# Designing a minibinder against a tetratricopeptide repeat protein

The target, a tetratricopeptide repeat protein from Brachyspira pulli (possibly a single domain of it): MKEIDNSFINNSNDDLLEQGKLYYKDDNYEEAIIYFKNASELFPNNFDNWYWLGRSYNNNGNYEEAIRCLKKAVELKDNDWNNWYFLGTAYSLNDNYEEAVKCFKKVKELNPNSEDFYK

The starting binder, 73 residues long: MSEEELLKEKVKERIKFYKGLREELKKSDDPRDKRFARILKIAIKILERHFDESDYEEYLDLAADVVNRFLEN

Predicted starting complex, target first:
């Protein structure tokens, strides 16, 4: 029975993401990167791993790493506007303005909004 | 005042508002406020880079959308 193998060390994708998100929410991006990087290496086909790793790199100032990760997230799921949104933010912070605008336009294409928050 | 002139003034007002808000958010100890300040920096950049172009409505909408997506989580 394999249930015992997971009882005291839990390296499931969900657990790694949960732990990384706790550090992310606390502005501890260096630690969050450790958890999300492990998730991405163990479960490379889950776009959420690359998405959170990229967001963490962005907030840590590692913009080229963020772009690389968020491009992978988009590659794995190109119809999720969240992936495109944060790829756009990564491009903008890395001074890749034309690429950033293309991403933000893709966000609007995938999920149109009605208005800005003041008129 | 022409429609273009009114939109150009709206861009100036939006930039001023975002810059003021960003400066207040940078003073906060709340990590979410710091992340929002970065998003405002991006929105400001969109508006500033397109200030001398005729597509004011498009870029006002795009900048606002960048801000709104962050606020939605």
């Amino acid at each position: 029975m394999k249930e015992i193998d997971n009882s005291f060390i839990n390296n499931s994708n969900d657990d790694l993401l949960e732990q990384g998100k706790l550090y992310y929410k606390d502005d501890n991006y260096e630690e969050a990167i450790i958890y999300f990087k492990n998730a991405s290496e163990l479960f490379p086909n889950n776009f959420d791993n690359w998405y959170w790793l990229g967001r963490s790199y962005n907030n840590n100032g590692n913009y080229e790493e963020a772009i690389r990760c968020l491009k992978k997230a988009v590659e794995l799921k190109d119809n999720d506007w969240n992936n495109w949104y944060f790829l756009g933010t990564a491009y903008s912070l890395n001074d890749n303005y034309e690429e950033a605008v293309k991403c933000f336009k893709k966000v609007k294409e995938l999920n149109p909004n009605s208005e800005d928050f003041y008129k | 005042m022409s429609e273009e002139e009114l939109l150009k003034e709206k861009v100036k007002e939006r930039i001023k508002f975002y810059k003021g808000l960003r400066e207040e958010l940078k003073k906060s100890d709340d990590p979410r406020d710091k992340r929002f300040a970065r998003i405002l920096k991006i929105a400001i950049k969109i508006l500033e880079r397109h200030f001398d172009e005729s597509d004011y409505e498009e870029y006002l909408d795009l900048a606002a959308d960048v801000v709104n997506r962050f606020l939605e989580n």

The site combined helical target residues, including Y85, L93, Y97, F104 and K108, with loop residues such as D27 and the stretch from N111 to K119. The binder met it mainly through its second and third helices. Every structure and outcome here came from prediction, and none from experiment.

Each candidate was made from, and compared with, the best design so far, called the template. Mutations were always in the binder and were carried forward only when a candidate became the template.

## 1. R14→Y

The mutation R14→Y, in the first helix, gave a predicted gain and became the template. The arginine had formed a salt bridge with the target's D116, whereas the tyrosine found no consistent partner. The contacts did not explain the gain, though the salt bridge was evidently dispensable.

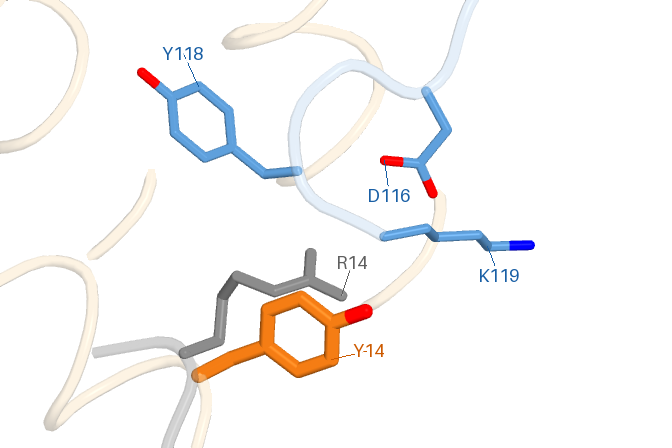
R14→Y near the target's D116, Y118 and K119, with the old side chain in gray, the new one in orange and target residues in blue. Here and below, any dashes link polar atoms that lie close in one sampled model; the text counts only contacts that most of the models share.

## 2. I46→L, L62→H and R69→Y

Together, I46→L, L62→H and R69→Y were strongly disfavored by the calculation, which could no longer place the binder reliably. In the template, I46 (second helix) and L62 (third helix) both lay against the target's F104. R69, also in the third helix, contacted the target's W81, Y85 and V107 and hydrogen-bonded to N111. Hydrophobic packing and polar bonding may both have suffered, but no single mutation could be blamed.

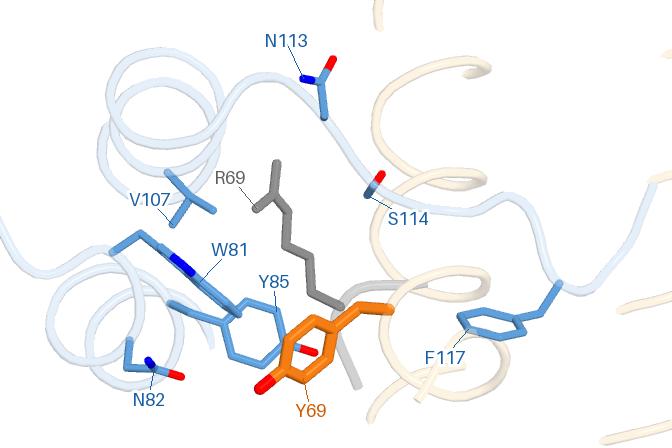
R69→Y, overlaid on the template's pose, among the target's W81, Y85, V107 and F117.

## 3. R35→I and R69→H

Combining R35→I in the second helix with R69→H brought a large predicted loss, again without a dependable model of the complex. R35 had made a salt bridge with the target's D27 and a hydrogen bond with Y29, neither of which an isoleucine side chain can form. Histidine probably lacked the reach of R69 toward the target's N111, although the two effects were not separated.

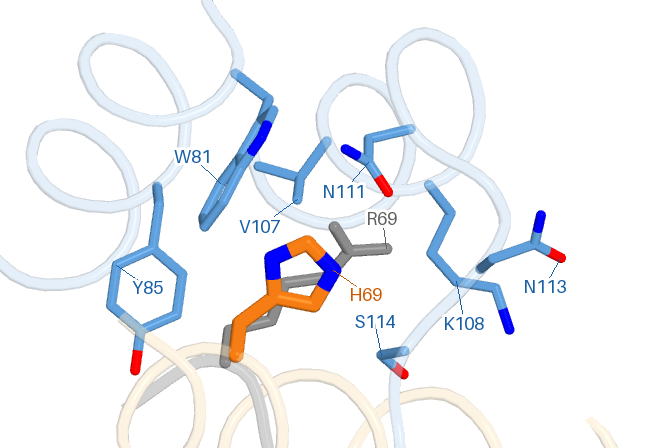
R69→H, superimposed on the template's pose, near the target's W81, Y85, V107 and N111.

## 4. N68→I

With N68→I in the third helix, the modelled interface deteriorated. The asparagine had hydrogen-bonded to the target backbone at E115 and F117, while isoleucine kept only a nonpolar contact with F117. New contacts elsewhere with the target's Y118 did not compensate. A branched, nonpolar side chain seemed a poor match for a loop with exposed backbone groups.

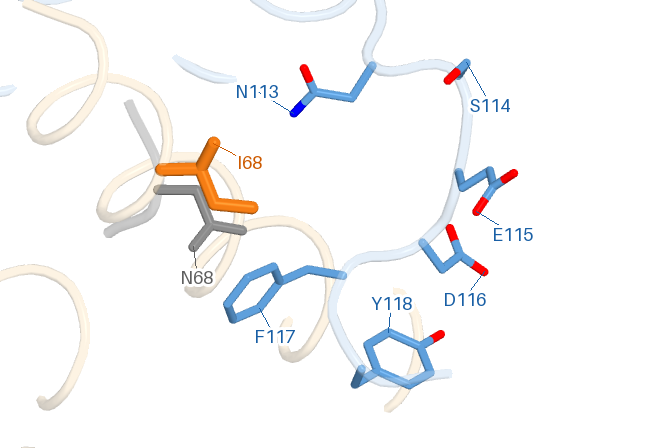
N68→I beside the target loop containing E115, D116 and F117.

## 5. R49→H

The candidate carrying R49→H, in the second helix, was less likely to bind, by the model. Both side chains rested against the target's Y97, but the binder's L62 lost contact with the target's K108. A short, mostly neutral histidine may have suited the tyrosine ring less well than a long, positively charged side chain.

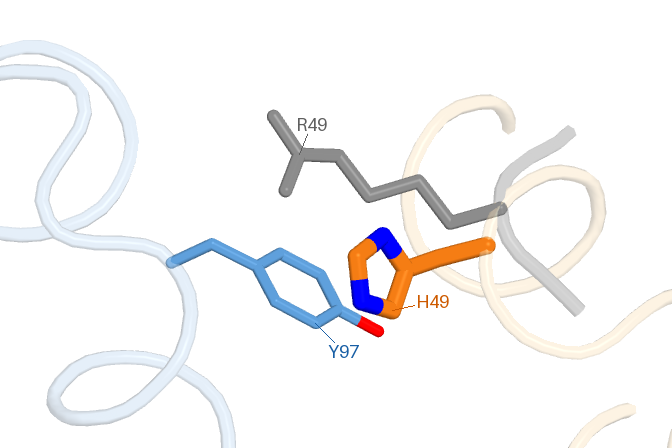
R49→H next to the target's Y97.

## 6. P31→Q and N73→Q

The pair P31→Q and N73→Q was predicted to stabilize the complex and became the template. In the second helix, Q31 touched the target's D27 as proline had. At the binder's C terminus, N73 had only grazed the target's W81 and N82, whereas the longer Q73 reached F86. That contact may have helped, but neither mutation was tried alone.

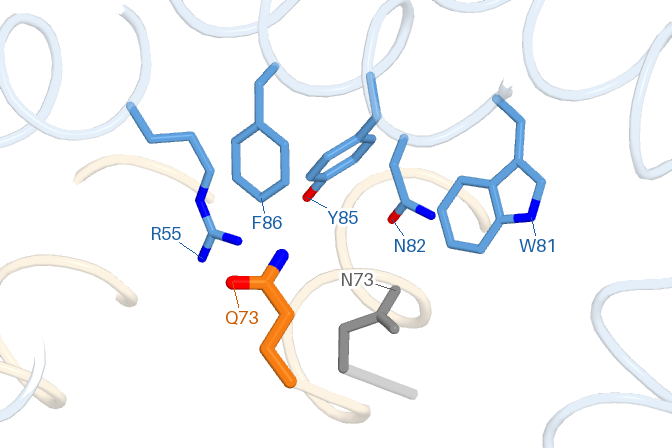
N73→Q near the target's W81, N82 and F86.

## 7. N68→R

The calculation was essentially indifferent to N68→R, and the template stayed. In this template N68 lay against the target's Y118, while the arginine merely brushed N113. The binder's I46 also lost contact with the target's F104. Set beside the isoleucine result, this suggested that position 68 tolerated different polar side chains more readily than a nonpolar one.

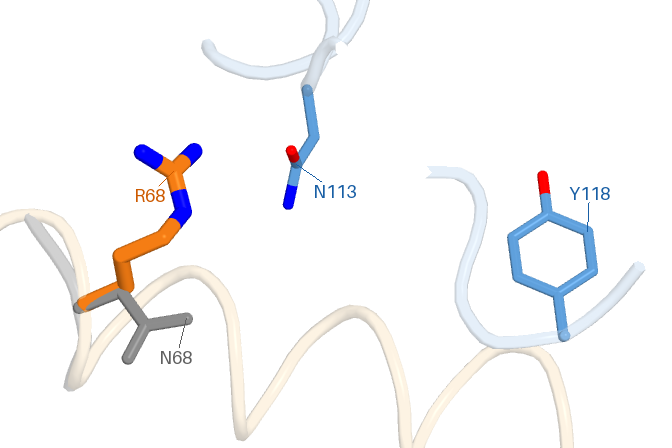
N68→R with the target's N113 and Y118.

## 8. R49→K

R49→K left the predicted binding about the same and was not kept. Lysine lay against the target's Y97 just as arginine had, and added contacts elsewhere with the target's E115 and Y118 brought no clear benefit. Unlike histidine, lysine preserved length and positive charge, which may be what this position needed.

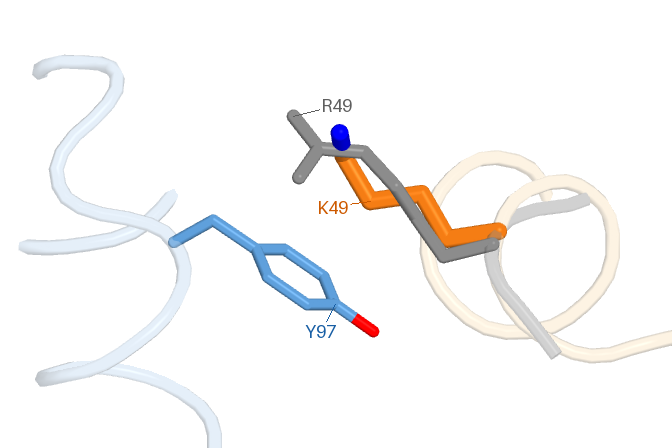
R49→K alongside the target's Y97.

## 9. D65→Q and F70→W

Introducing D65→Q and F70→W into the third helix was predicted to destabilize the complex severely. D65 had rested against the target's K108, and Q65 added hydrogen bonds to the backbone of F104 and K108. However, W70 hardly met the target's Y85, to which the backbone of F70 had been hydrogen-bonded. The binder's L62 and R69 also lost contact with the target's K108 and V107, respectively. Either the bulkier ring or the missing negative charge could have been responsible.

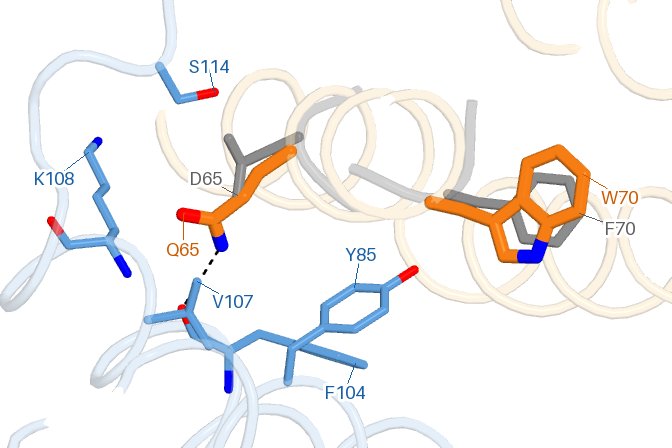
D65→Q and F70→W near the target's Y85, F104, V107 and K108.

## 10. R35→A and R49→K

A predicted loss followed R35→A with R49→K. Lysine again contacted the target's Y97, but alanine gave up the arginine's links to the target's D27, Y29 and N59. Because R49→K alone had been neutral on this template, the alanine was the likely cause, presumably being too short to reach this polar patch.

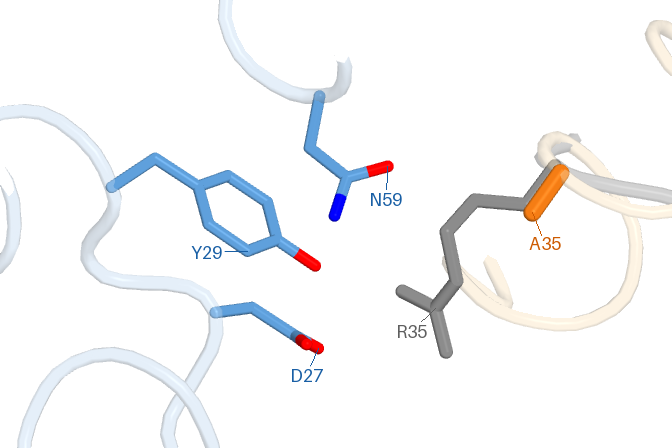
R35→A facing the target's D27, Y29 and N59.

## 11. E58→Q

E58→Q, in the third helix, was disfavored by the calculation. Glutamate had formed a salt bridge with the target's K105, which glutamine scarcely touched, and the backbone hydrogen bond from the binder's F70 to the target's Y85 disappeared too. Since the two side chains are nearly the same size, the negative charge was probably what mattered.

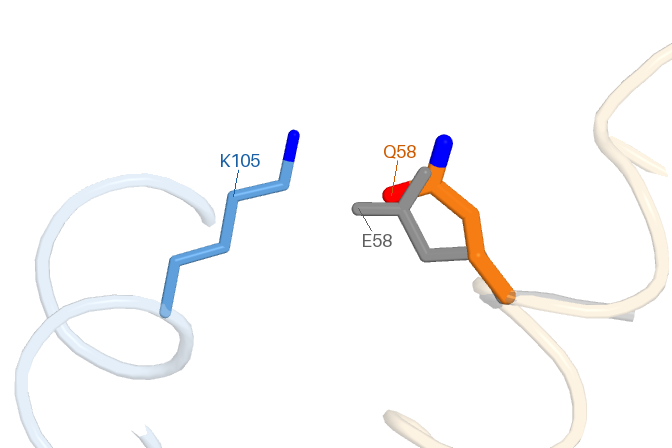
E58→Q opposite the target's K105.

## 12. I46→T

On its own, I46→T caused a large predicted loss, leaving the binder with no trustworthy placement. Isoleucine had lain against the target's F104, and threonine, though similarly branched, is smaller and polar. That contact had also vanished in candidate 7 without harm, so the mutation may have disturbed more, perhaps the packing of the binder's own helices.

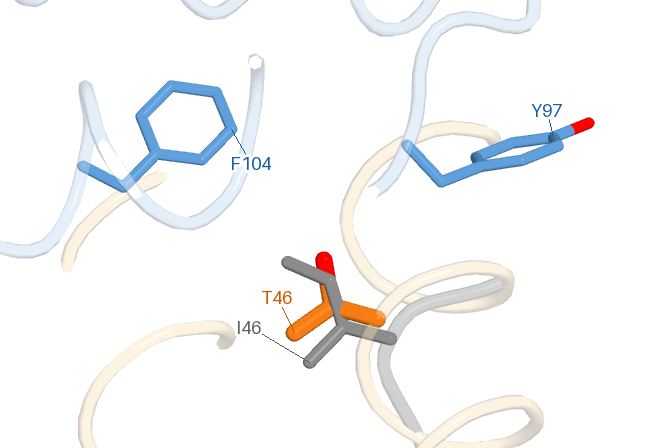
I46→T near the target's Y97 and F104.

## 13. R35→Q, K45→N and N68→R

With R35→Q, K45→N and N68→R, the modelled interface improved, and this candidate became the template. In the second helix, Q35 kept contact with the target's N59 and N45 with Y97, but the old salt bridges to D27 and D95 were gone, as was the hydrogen bond to Y29. R68 moved against the target's N113. N68→R alone had been neutral, yet the contacts did not reveal the source of the gain. Position 35 apparently could do without a charge, perhaps provided it stayed polar and fairly long.

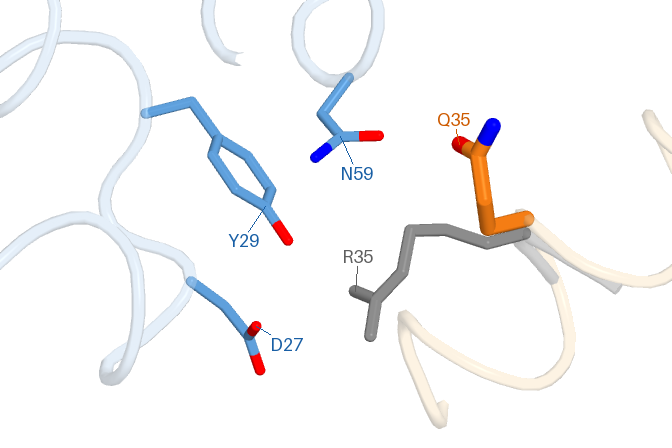
R35→Q with the target's D27, Y29 and N59.

## 14. I42→V

The second-helix mutation I42→V made the binder more likely to bind, by the model, and was adopted into the template. Valine occupied the same pocket as isoleucine, lined by the target's T89, S92, L93 and F104. The binder's K41 now reached the target's L93, N45 hydrogen-bonded to the backbone of S92, and K10 met Y118, although H50 lost its hydrogen bond to Y97. Removing one methyl group may have let the helix settle more snugly.

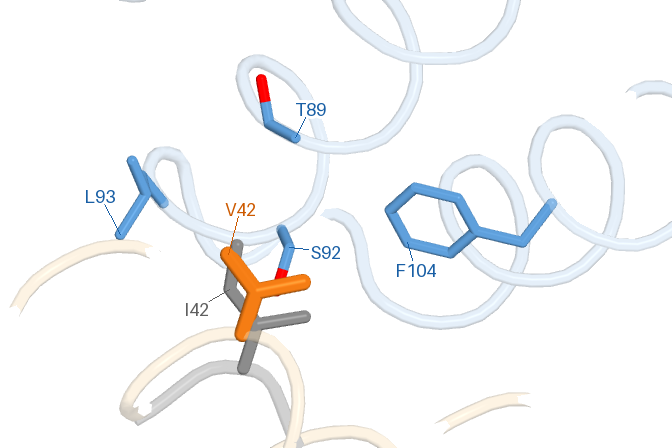
I42→V amid the target's T89, S92, L93 and F104.

## 15. K41→E

The charge reversal K41→E, in the second helix, was strongly disfavored by the calculation. Glutamate still touched the target's L93, as lysine had. However, the binder's N45 lost its bond to the target's S92 backbone, and its K10 and Y14 left Y118. Repulsion from this acidic target, which carries D95 nearby, was a plausible cause.

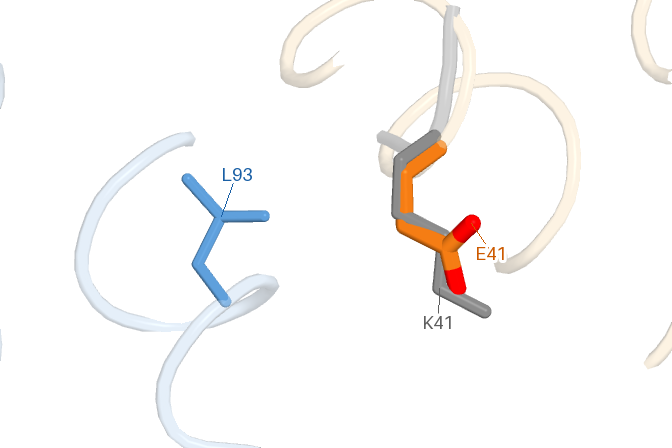
K41→E beside the target's L93.

## 16. L60→M

L60→M, in the third helix, was predicted to destabilize the complex. Both side chains contacted the target's Y118, but the binder's E57 lost its hydrogen bond to Y118 and its salt bridge with K119. The more flexible methionine may have held the target's tail less firmly in place.

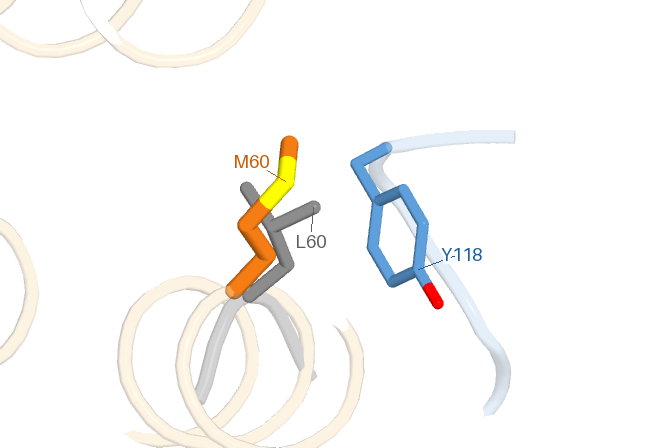
L60→M against the target's Y118.

## 17. R49→I, E57→L and D61→L

The modelled interface deteriorated under R49→I, E57→L and D61→L. I49 still met the target's Y97, but neither third-helix leucine made lasting contact. The bonds from E57 to the target's Y118 and K119, and from D61 to K108, were gone, and the binder's K10, Y14 and L60 all left Y118. Both acids had sat near the target's negative D116, yet their bonds possibly outweighed that repulsion. The share due to R49→I remained unknown.

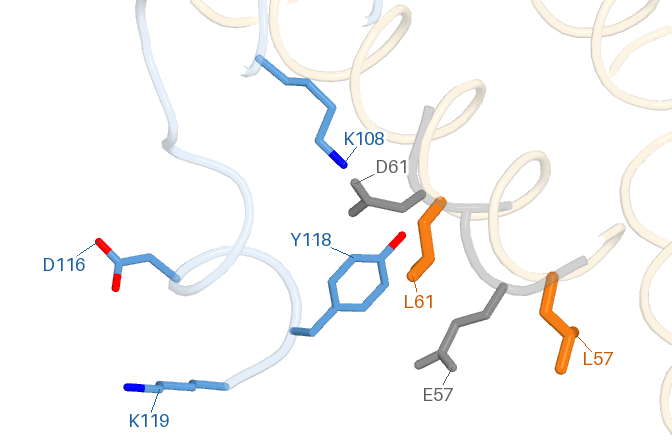
D61→L and E57→L near the target's K108, D116, Y118 and K119.

## 18. V42→H

V42→H produced a large predicted loss, and no credible arrangement of the complex emerged. Valine had fitted among the target's T89, S92, L93 and F104. As even isoleucine had fared less well there, a polar ring was probably both too bulky and too costly to bury.

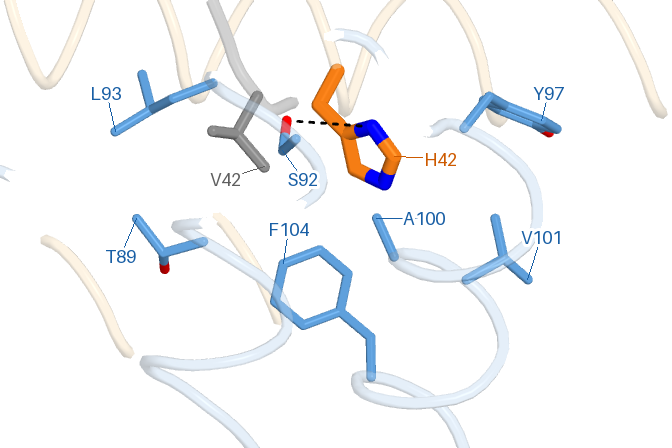
V42→H surrounded by the target's T89, S92, L93, Y97 and F104.

## 19. V66→A

After V66→A in the third helix, the binder was less likely to bind, by the model. The backbone hydrogen bond to the target's Y85 survived, but valine's side-chain contacts with Y85 and F104 did not. Alanine probably left a gap against these aromatic rings.

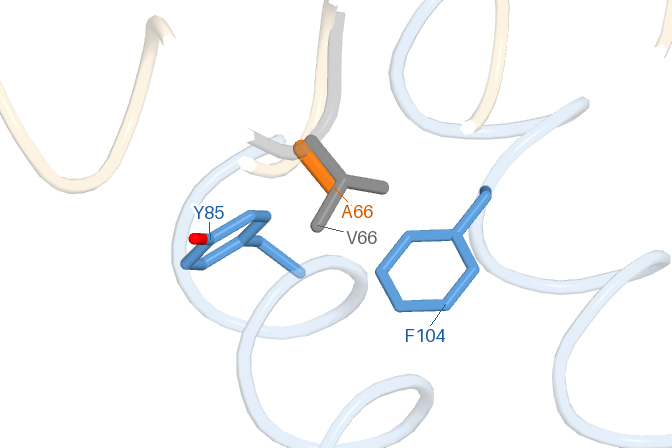
V66→A near the target's Y85 and F104.

## The final design

The best design was candidate 14: MSEEELLKEKVKEYIKFYKGLREELKKSDDQRDKQFARILKVAINILERHFDESDYEEYLDLAADVVRRFLEQ

It carried R14→Y, P31→Q, R35→Q, I42→V, K45→N, N68→R and N73→Q. The calculation favored it far above the starting binder and modelled its interface with confidence. In this model, the binder's Y14 lay against the target's Y118, Q35 hydrogen-bonded to Y29, and R68 hydrogen-bonded to S114.

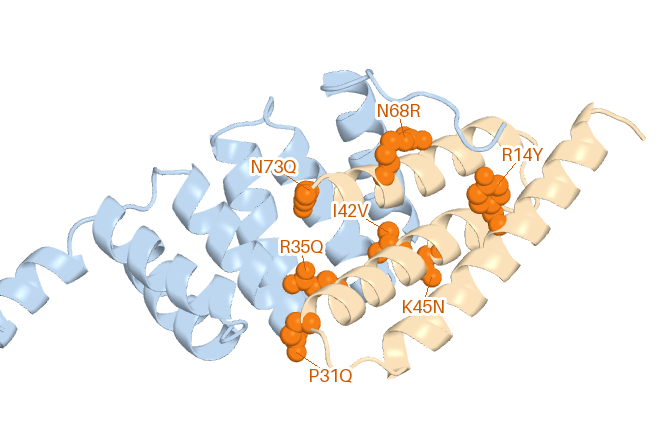
The final complex, with the target in pale blue, the binder in pale orange and side chains that differ from the start as orange spheres.

## What the target wants from a binder

The predictions favored a closely fitted hydrophobic center around the target's F104, formed by the binder's V42, I46, L62 and V66. Position 42 did best with a small branched side chain, while position 46 preferred isoleucine to threonine and position 66 valine to alanine. Leucine was favored over methionine at position 60, against the target's Y118.

Around this center, the predictions favored lysine at binder position 41, arginine or lysine at 49 against the target's Y97, and glutamate at 58 opposite K105. Positions 35 and 68 suited polar side chains such as glutamine and arginine, respectively. The binder's E57, D61, D65, R69 and F70 also seemed worth keeping, although they were only ever changed in combination.

The predictions argued against polar or bulky side chains in the center, a negative charge at position 41, and removing the acids that face the target's lysines. Salt bridges were not all alike, however: favored candidates gave up those at binder positions 14, 35 and 45.